The target is a DUF7041 domain-containing protein from a bilaterian animal, and the sequence used here may be just one domain of it. Its binding site runs along a helix and into the neighbouring loops, mixing small, nonpolar side chains with aromatic and polar ones.

Target sequence: MHAVALKLPEFWQEHAAVWFAQAEAQFALRGITQEDTKYFYVVAALNSSTASRVLSLLQDPPEDDKYLALKQLLLETFELSEPERARKLLTLPGWGILNRRS

The starting design is a helical minibinder of 76 residues: SAARRYALRVMRALAKGDAAGLEKVARQIHRTYLENVEAAEREGREPMSVEEFLRVFARAMGMSEEEIEEFLREVQ

Here is the predicted structure of the unmutated complex.
């Protein structure tokens, strides 16, 4: 893949939305359109702290739309306030189960 | 929204090409854009204009096409 030279800056936890905006601009500049390709560039940009916050997705990514799923989870994790994130997680089917310690 | 307000500040600075006073994050975005211009020139491609970069950036931030056009008119 001729986009091998692209390197995203390390993920910015405090500016997650802006980080994705610049990442998507870089993808567009390089003609990178495939979900799996975008996904792996983002994963390579995560430090251990960020990766640990989204570890469940990284260990079992969906077969389709991996980039969209990771982007959504990172934005929800770092752009929502703690009360908003907790409320949203309690209403999601999969997360409701995890919150009960099943 | 704080993320949108911050993004607009970054976009205005990028449109002016003025790195003075930019926050660390804004300077990284500016550097990223310039690196892409340099790469295009080395490869003999037409570099993406700052306007085209800003449009993609703005869409990623969730701005409507109408909002983007208004912004671009303001900074030109």
């Amino acid at each position: 893949m001729h986009a091998v030279a692209l390197k995203l800056p390390e993920f910015w936890q405090e500016h997650a939305a802006v980080w994705f905006a610049q990442a998507e601009a870089q993808f567009a500049l390089r003609g990178i359109t495939q979900e799996d390709t975008k996904y792996f560039y983002v994963v390579a940009a995560l430090n251990s702290s960020t990766a640990s916050r989204v570890l469940s997705l990284l260990q079992d990514p969906p077969e389709d739309d991996k980039y969209l799923a990771l982007k959504q989870l990172l934005l929800e994790t770092f752009e929502l306030s703690e009360p908003e994130r907790a409320r949203k997680l309690l209403t999601l089917p999969g997360w409701g189960i995890l919150n009960r310690r099943s | 929204s704080a993320a949108r307000r911050y993004a607009l500040r970054v976009m205005r600075a990028l449109a002016k090409g003025d790195a003075a006073g930019l926050e660390k994050v804004a300077r990284q975005i500016h550097r990223t854009y310039l690196e892409n211009v340099e790469a295009a020139e080395r490869e003999g491609r037409e570099p993406m204009s700052v306007e085209e970069f800003l449009r993609v950036f703005a869409r990623a931030m969730g701005m409507s096409e109408e909002e983007i056009e208004e912004f671009l008119r303001e900074v030109q």

All structures and binding effects described here are computed, and none has been measured. Every change is made in the binder, on the best design so far, called the template.

What does Ala3Trp + Asn36Val + Met48Phe do? The design scores far below the template. Binder Ala3 only grazes the target's Ala17, Val18 and Glu79, while Asn36 hydrogen-bonds to target Arg30 and Met48 rests on target Leu29. Valine cannot make that bond, and the two new rings may crowd their surroundings. No reliable binding pose emerges, and the three effects cannot be separated.

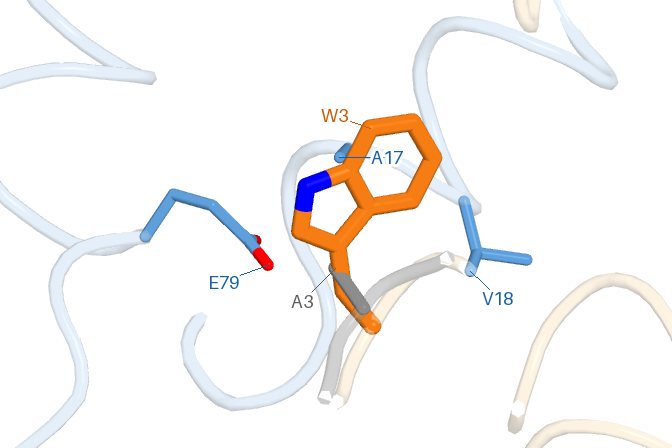
Ala3Trp near target Ala17, Val18 and Glu79, with the old side chain in gray, the new one in orange and target residues in blue. Here and below, any dashes link polar atoms that lie close in one sampled model; only those that persist from model to model count as bonds in the text.

How does Ala7Met + Gln28Phe + Phe53Val fare? It is expected to reduce affinity sharply. In the template, Ala7 brushes target Val18, Gln28 packs and hydrogen-bonds against target Trp12, and Phe53 covers target Ala25 and Leu29. The changes remove a polar group from helix 2 and a broad nonpolar surface from helix 3. Either loss could help explain why the binder can no longer be placed with confidence.

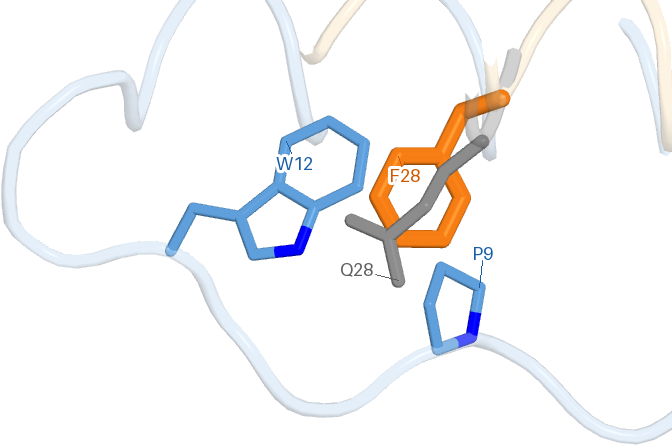
Gln28Phe overlaid on the template's pose, beside target Pro9 and Trp12.

What happens with Tyr6Pro? This design scores below the template. Tyr6, in the binder's first helix, lies against the target's His15 and Val18. Proline lacks the reach of that ring and tends to disrupt helices, so the uncertain pose may reflect both lost contact and a disturbed backbone.

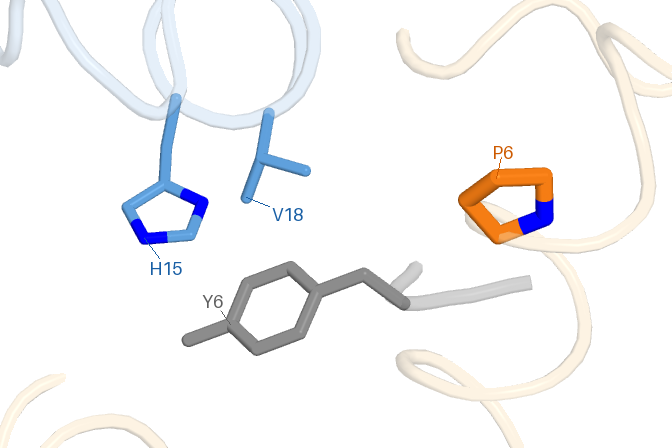
Tyr6Pro overlaid on the template's pose, near target His15 and Val18.

What is the effect of Met61Ser? A large drop in affinity is expected. From helix 3, the binder's Met61 spreads over a nonpolar patch made of target Ala17, Val18 and Ala21. Serine is probably too short and too polar to cover it, and the complex has no dependable pose.

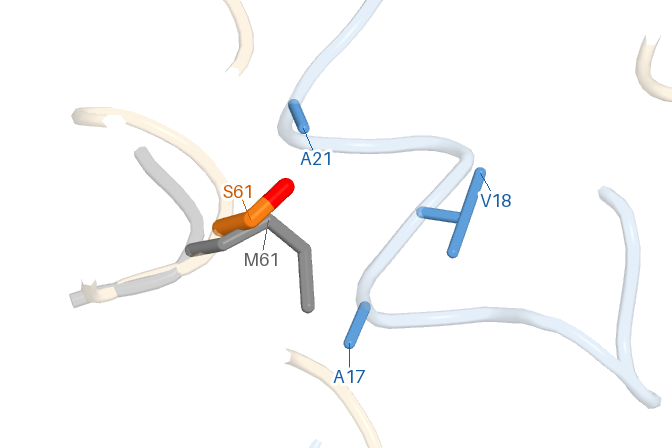
Met61Ser overlaid on the template's pose, with target Ala17, Val18 and Ala21.

How does Val56Ile compare? It scores below the template. Binder Val56 sits directly against Ala25 on the target helix. Isoleucine keeps the same chemistry and adds just one carbon, yet the pose becomes uncertain, which suggests there is little room to spare.

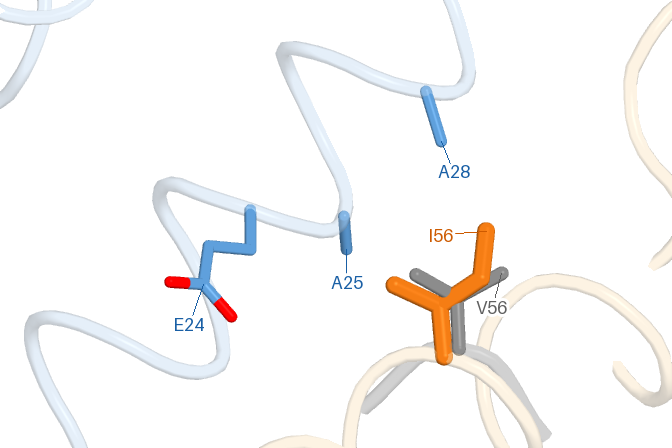
Val56Ile overlaid on the template's pose, facing target Glu24, Ala25 and Ala28.

What comes of Asn36Glu + Phe53His? The pair is expected to reduce affinity. Glutamate could in principle form a salt bridge with target Arg30, the hydrogen-bond partner of Asn36, but there is no trustworthy pose to show one. Histidine, meanwhile, offers a smaller, more polar ring to the target's Ala25 and Leu29. Either change could be responsible.

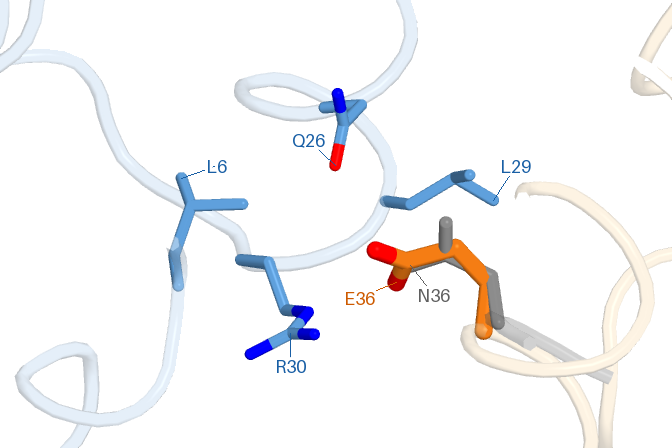
Asn36Glu overlaid on the template's pose, among target Leu6, Gln26, Leu29 and Arg30.

Where does Tyr6Gly + Met61Lys land? It scores well below the template. Both original side chains touch target Val18. Glycine removes one altogether, and lysine brings a charge to the nonpolar patch under the other. Together they plausibly undo this end of the interface, and the binder finds no clear position.

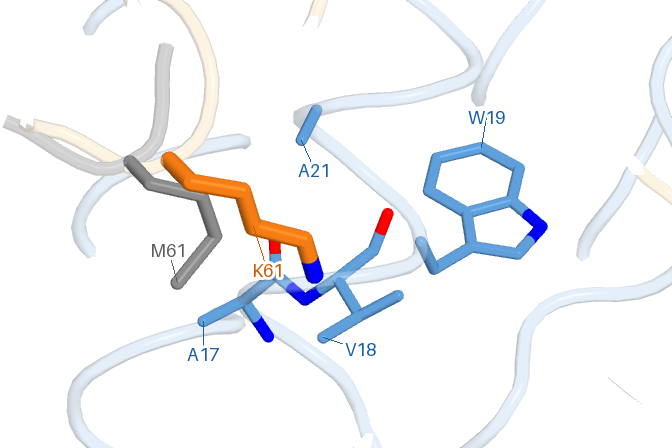
Met61Lys overlaid on the template's pose, near target Ala17, Val18, Trp19 and Ala21.

What does Val56Glu + Phe57Val do? Affinity is expected to fall steeply. These neighbours in helix 3 face the target helix, Val56 at Ala25 and Phe57 across Val18, Ala21 and Gln22. Glutamate puts a charge against a methyl group, and valine probably cannot span what the ring did. The resulting pose is too uncertain to tell which matters more.

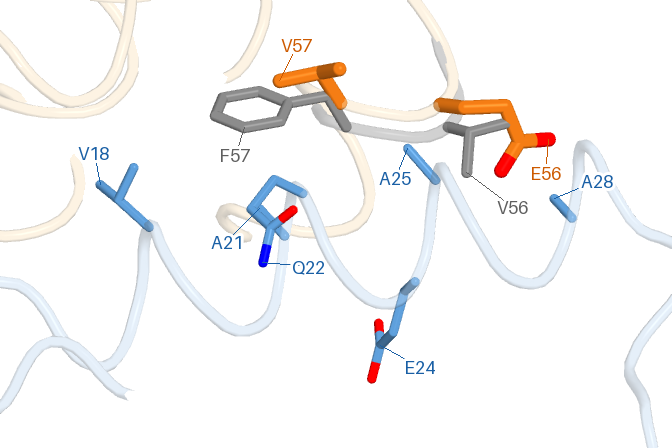
Val56Glu + Phe57Val overlaid on the template's pose, along target Val18, Ala21, Gln22, Glu24, Ala25 and Ala28.

How does Asn36Asp + Val56Ile + Ala60Val fare? The combination scores far below the template. It includes the isoleucine that already lost ground alone, and it also enlarges Ala60, which sits against target Ala21. The extra bulk may hold the two helices apart. With no convincing pose, it is unclear whether aspartate could keep the link to target Arg30.

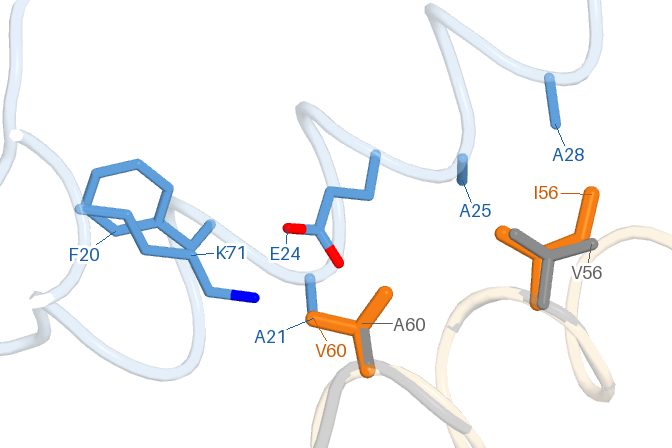
Ala60Val + Val56Ile overlaid on the template's pose, with target Phe20, Ala21, Glu24, Ala25, Ala28 and Lys71.

What happens with Gln28Ala? It is expected to reduce affinity greatly. The binder's glutamine both leans on target Trp12 and hydrogen-bonds to it. Alanine has no amide and much less reach, and the model no longer settles on a pose. The contact with Trp12 therefore seems important in this template.

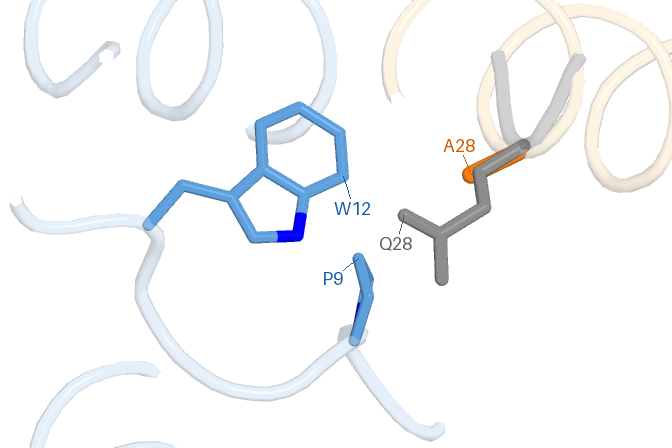
Gln28Ala overlaid on the template's pose, next to target Pro9 and Trp12.

What is the effect of Val56Ala? The design scores far above the template. Although smaller than valine, Ala56 keeps the contact with target Ala25 and adds one with Leu29 as the binder shifts position. Binder Thr32 now meets target Pro9, and Asn36 lies against target Lys7 and hydrogen-bonds to its backbone. In exchange, Asn36 lets go of target Arg30 and Tyr6 leaves target Val18.

Taken with the isoleucine result, this suggests that a small side chain at 56 lets the binder seat more comfortably on the target helix. This design becomes the template.

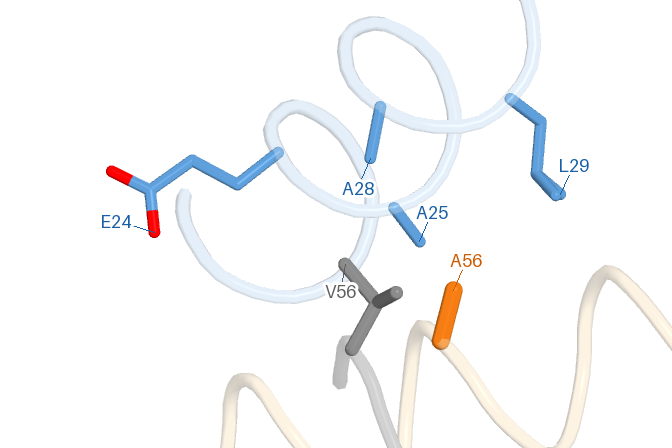
Val56Ala facing target Glu24, Ala25, Ala28 and Leu29.

How does Met61Gln compare? A much lower affinity is expected. In the new template, Met61 rests on target Ala21. Glutamine is similar in length but ends in a polar amide, and its pose is unreliable. Since serine also does poorly, the position appears to need nonpolar character as well as reach.

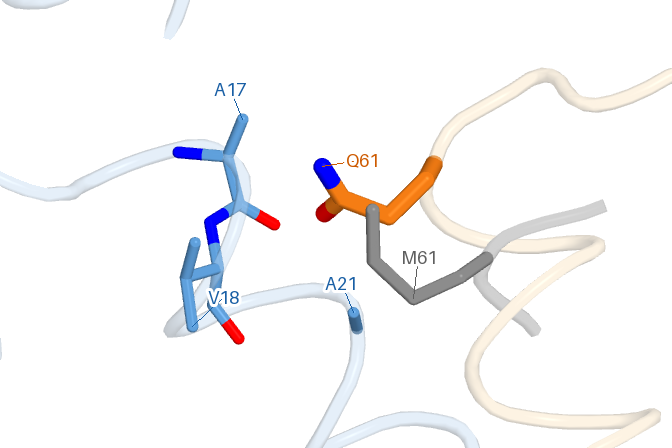
Met61Gln beside target Ala17, Val18 and Ala21.

What comes of Tyr6His + Phe57Ala? It scores a long way below the template. Tyr6 touches target His15, and histidine at least keeps a ring there. Alanine strips away the ring that covers target Val18, Ala21 and Gln22. That looks the more drastic change, but the pair is tested together and gives no firm pose to inspect.

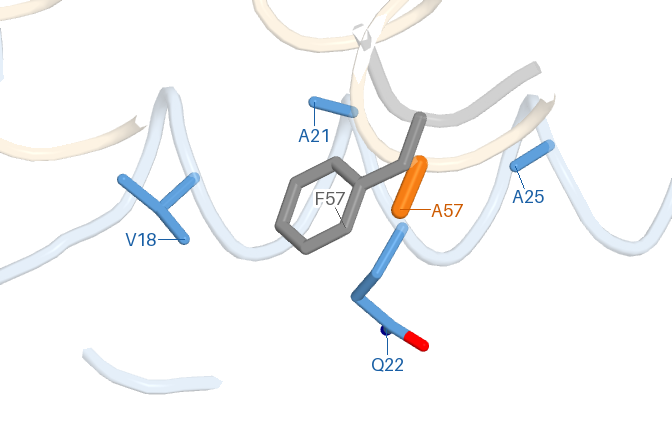
Phe57Ala overlaid on the template's pose, with target Val18, Ala21, Gln22 and Ala25.

Where does Val25Gln + Arg31Glu + Arg42Ala land? It scores above the template. Val25, in helix 2, touches only target Trp12, whereas the longer glutamine reaches His15 as well. Binder Tyr6 regains target Val18, though Gln28 stops packing against target Trp12.

Positions 31 and 42 have no lasting contact with the target before or after, but replacing their arginines makes the binder less positive, which could matter indirectly. The credit cannot be divided, and all three changes enter the template.

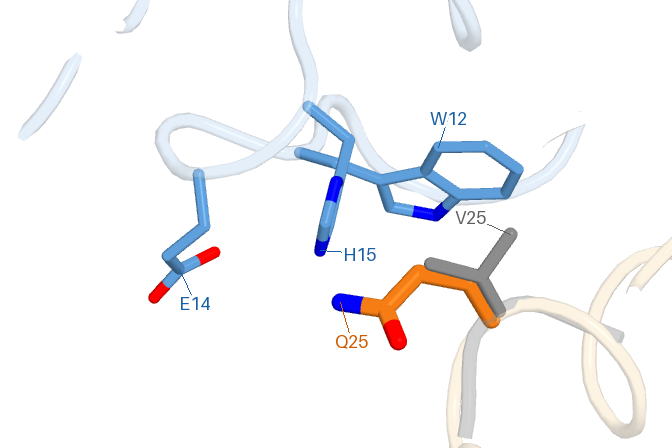
Val25Gln near target Trp12, Glu14 and His15, with the earlier binder overlaid on the new pose.

What does Arg5Ser do? It is expected to reduce affinity substantially. Neither side chain at this helix 1 position holds a steady contact with the target, and the design even gains a salt bridge between binder Glu35 and target Lys7. The contacts do not explain the result. Serine's weaker preference for helices is one possible cause.

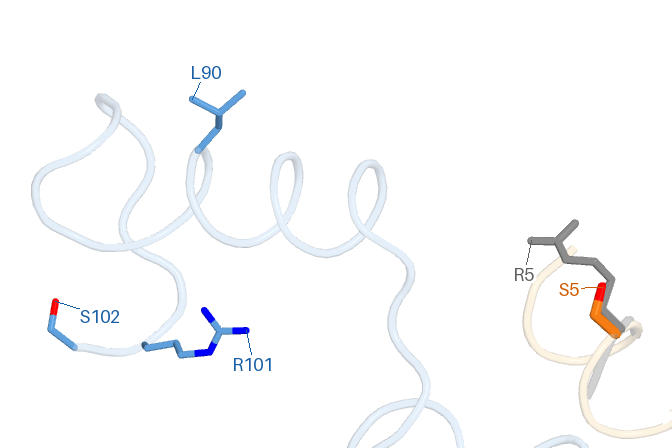
Arg5Ser, shown with target Leu90, Arg101 and Ser102.

How does Thr32Trp fare? This design scores far below the template. Binder Thr32 nestles against the target's loop at Lys7, Leu8 and Pro9. Tryptophan gives up all three to pack and hydrogen-bond against target Gln26, and the whole binder moves. Asn36 loses its bond to the backbone of target Lys7, and Phe53 comes off target Gln26.

The shift does end a close approach between two positive charges, binder Arg45 and target Arg30, but that is evidently not enough. The large ring seems unable to fit where threonine sits.

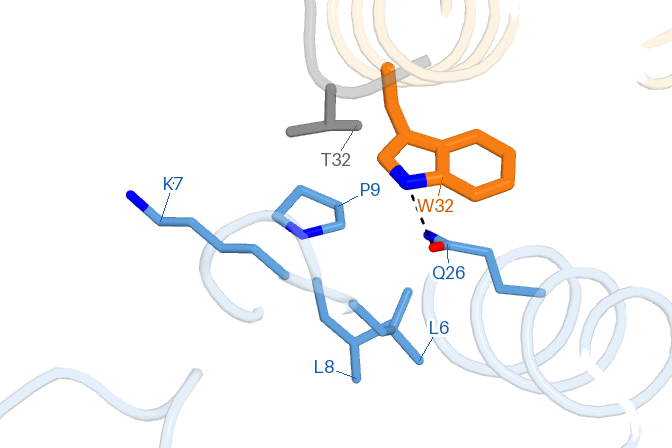
Thr32Trp among target Leu6, Lys7, Leu8, Pro9 and Gln26.

What happens with Gln25Arg + Ala39Gly? The pair is expected to enhance affinity. Arginine keeps the packing on target Trp12 and trades the contact with His15 for a salt bridge to Glu14. Its long chain suits a spot with an aromatic ring beside an acid.

Binder position 39 only skims target Val4, and as glycine it also skims Arg30, while binder Glu35 comes to rest on target Lys7. The salt bridge is an appealing explanation, though it is not tested apart from the glycine. Both changes join the template.

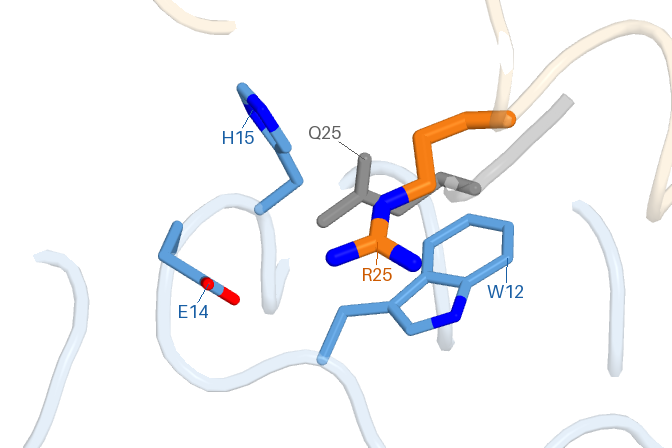
Gln25Arg beside target Trp12, Glu14 and His15.

What is the effect of Arg45Pro + Ala60Gln? It scores well below the template. From the binder's loop, Arg45 lies along target Arg30 and hydrogen-bonds to its backbone, and proline has no hydrogen-bond donor to offer. Glutamine puts a longer, polar side chain where Ala60 meets target Ala21. Either could account for the lack of a settled pose.

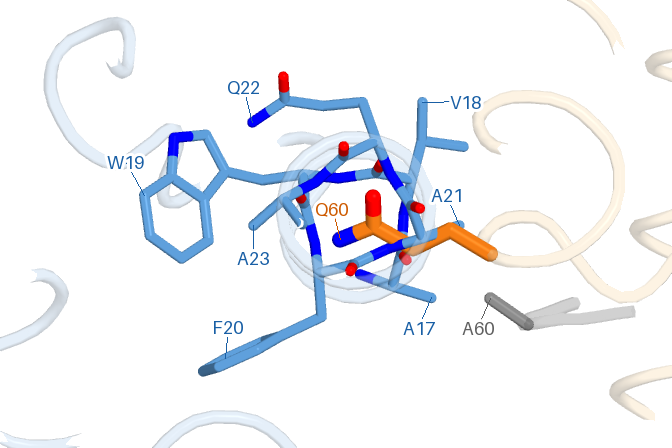
Ala60Gln overlaid on the template's pose, along target Ala17, Val18, Trp19, Phe20, Ala21, Gln22 and Ala23.

The best design overall carries Val25Arg + Arg31Glu + Ala39Gly + Arg42Ala + Val56Ala. It scores far above the starting design, and its interface is predicted with confidence.

Final sequence: SAARRYALRVMRALAKGDAAGLEKRARQIHETYLENVEGAEAEGREPMSVEEFLRAFARAMGMSEEEIEEFLREVQ

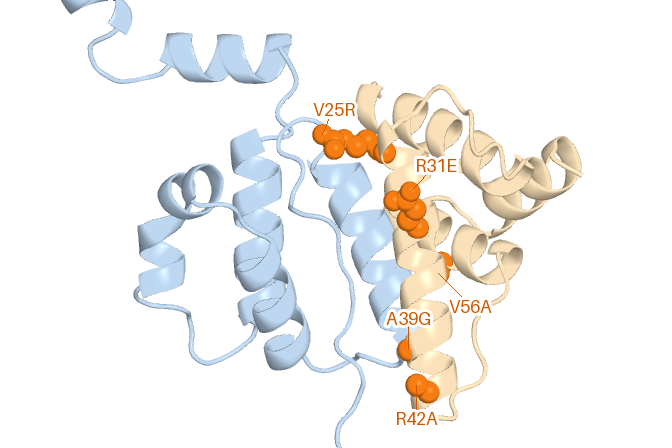
The final complex, with the target in pale blue, the binder in pale orange and the side chains that differ from the start as orange spheres.

Against the target's helix, the predictions favor a close nonpolar fit from binder helix 3. Small alanines at 56 and 60 face target Ala25 and Ala21, with the evidence clearest at 56. Larger nonpolar side chains surround them: Phe53 on target Ala25 and Gln26, Phe57 on Val18, Ala21 and Gln22, and Met61 on Val18 and Ala21. Binder Tyr6 covers target His15 and Val18, while Tyr33 and Met48 meet target Leu29.

From helix 2, the predictions favor a more polar mix. Binder Arg25, Gln28 and Ile29 gather around target Trp12, with the arginine also pairing with Glu14. A compact Thr32 fits against target Lys7, Pro9 and Gln26. The binder's Asn36 hydrogen-bonds to the backbone of target Lys7 and to Gln26 and Arg30, and that arginine is also held by binder Glu43 and Arg45.

The predictions argue against extra bulk at binder positions 32 and 56, polar side chains at 61, proline at 6, alanine at 28 and serine at 5. Replacing Asn36, Arg45, Met48, Phe53, Phe57 or Ala60 also looks risky, although those positions are only changed in combination with others.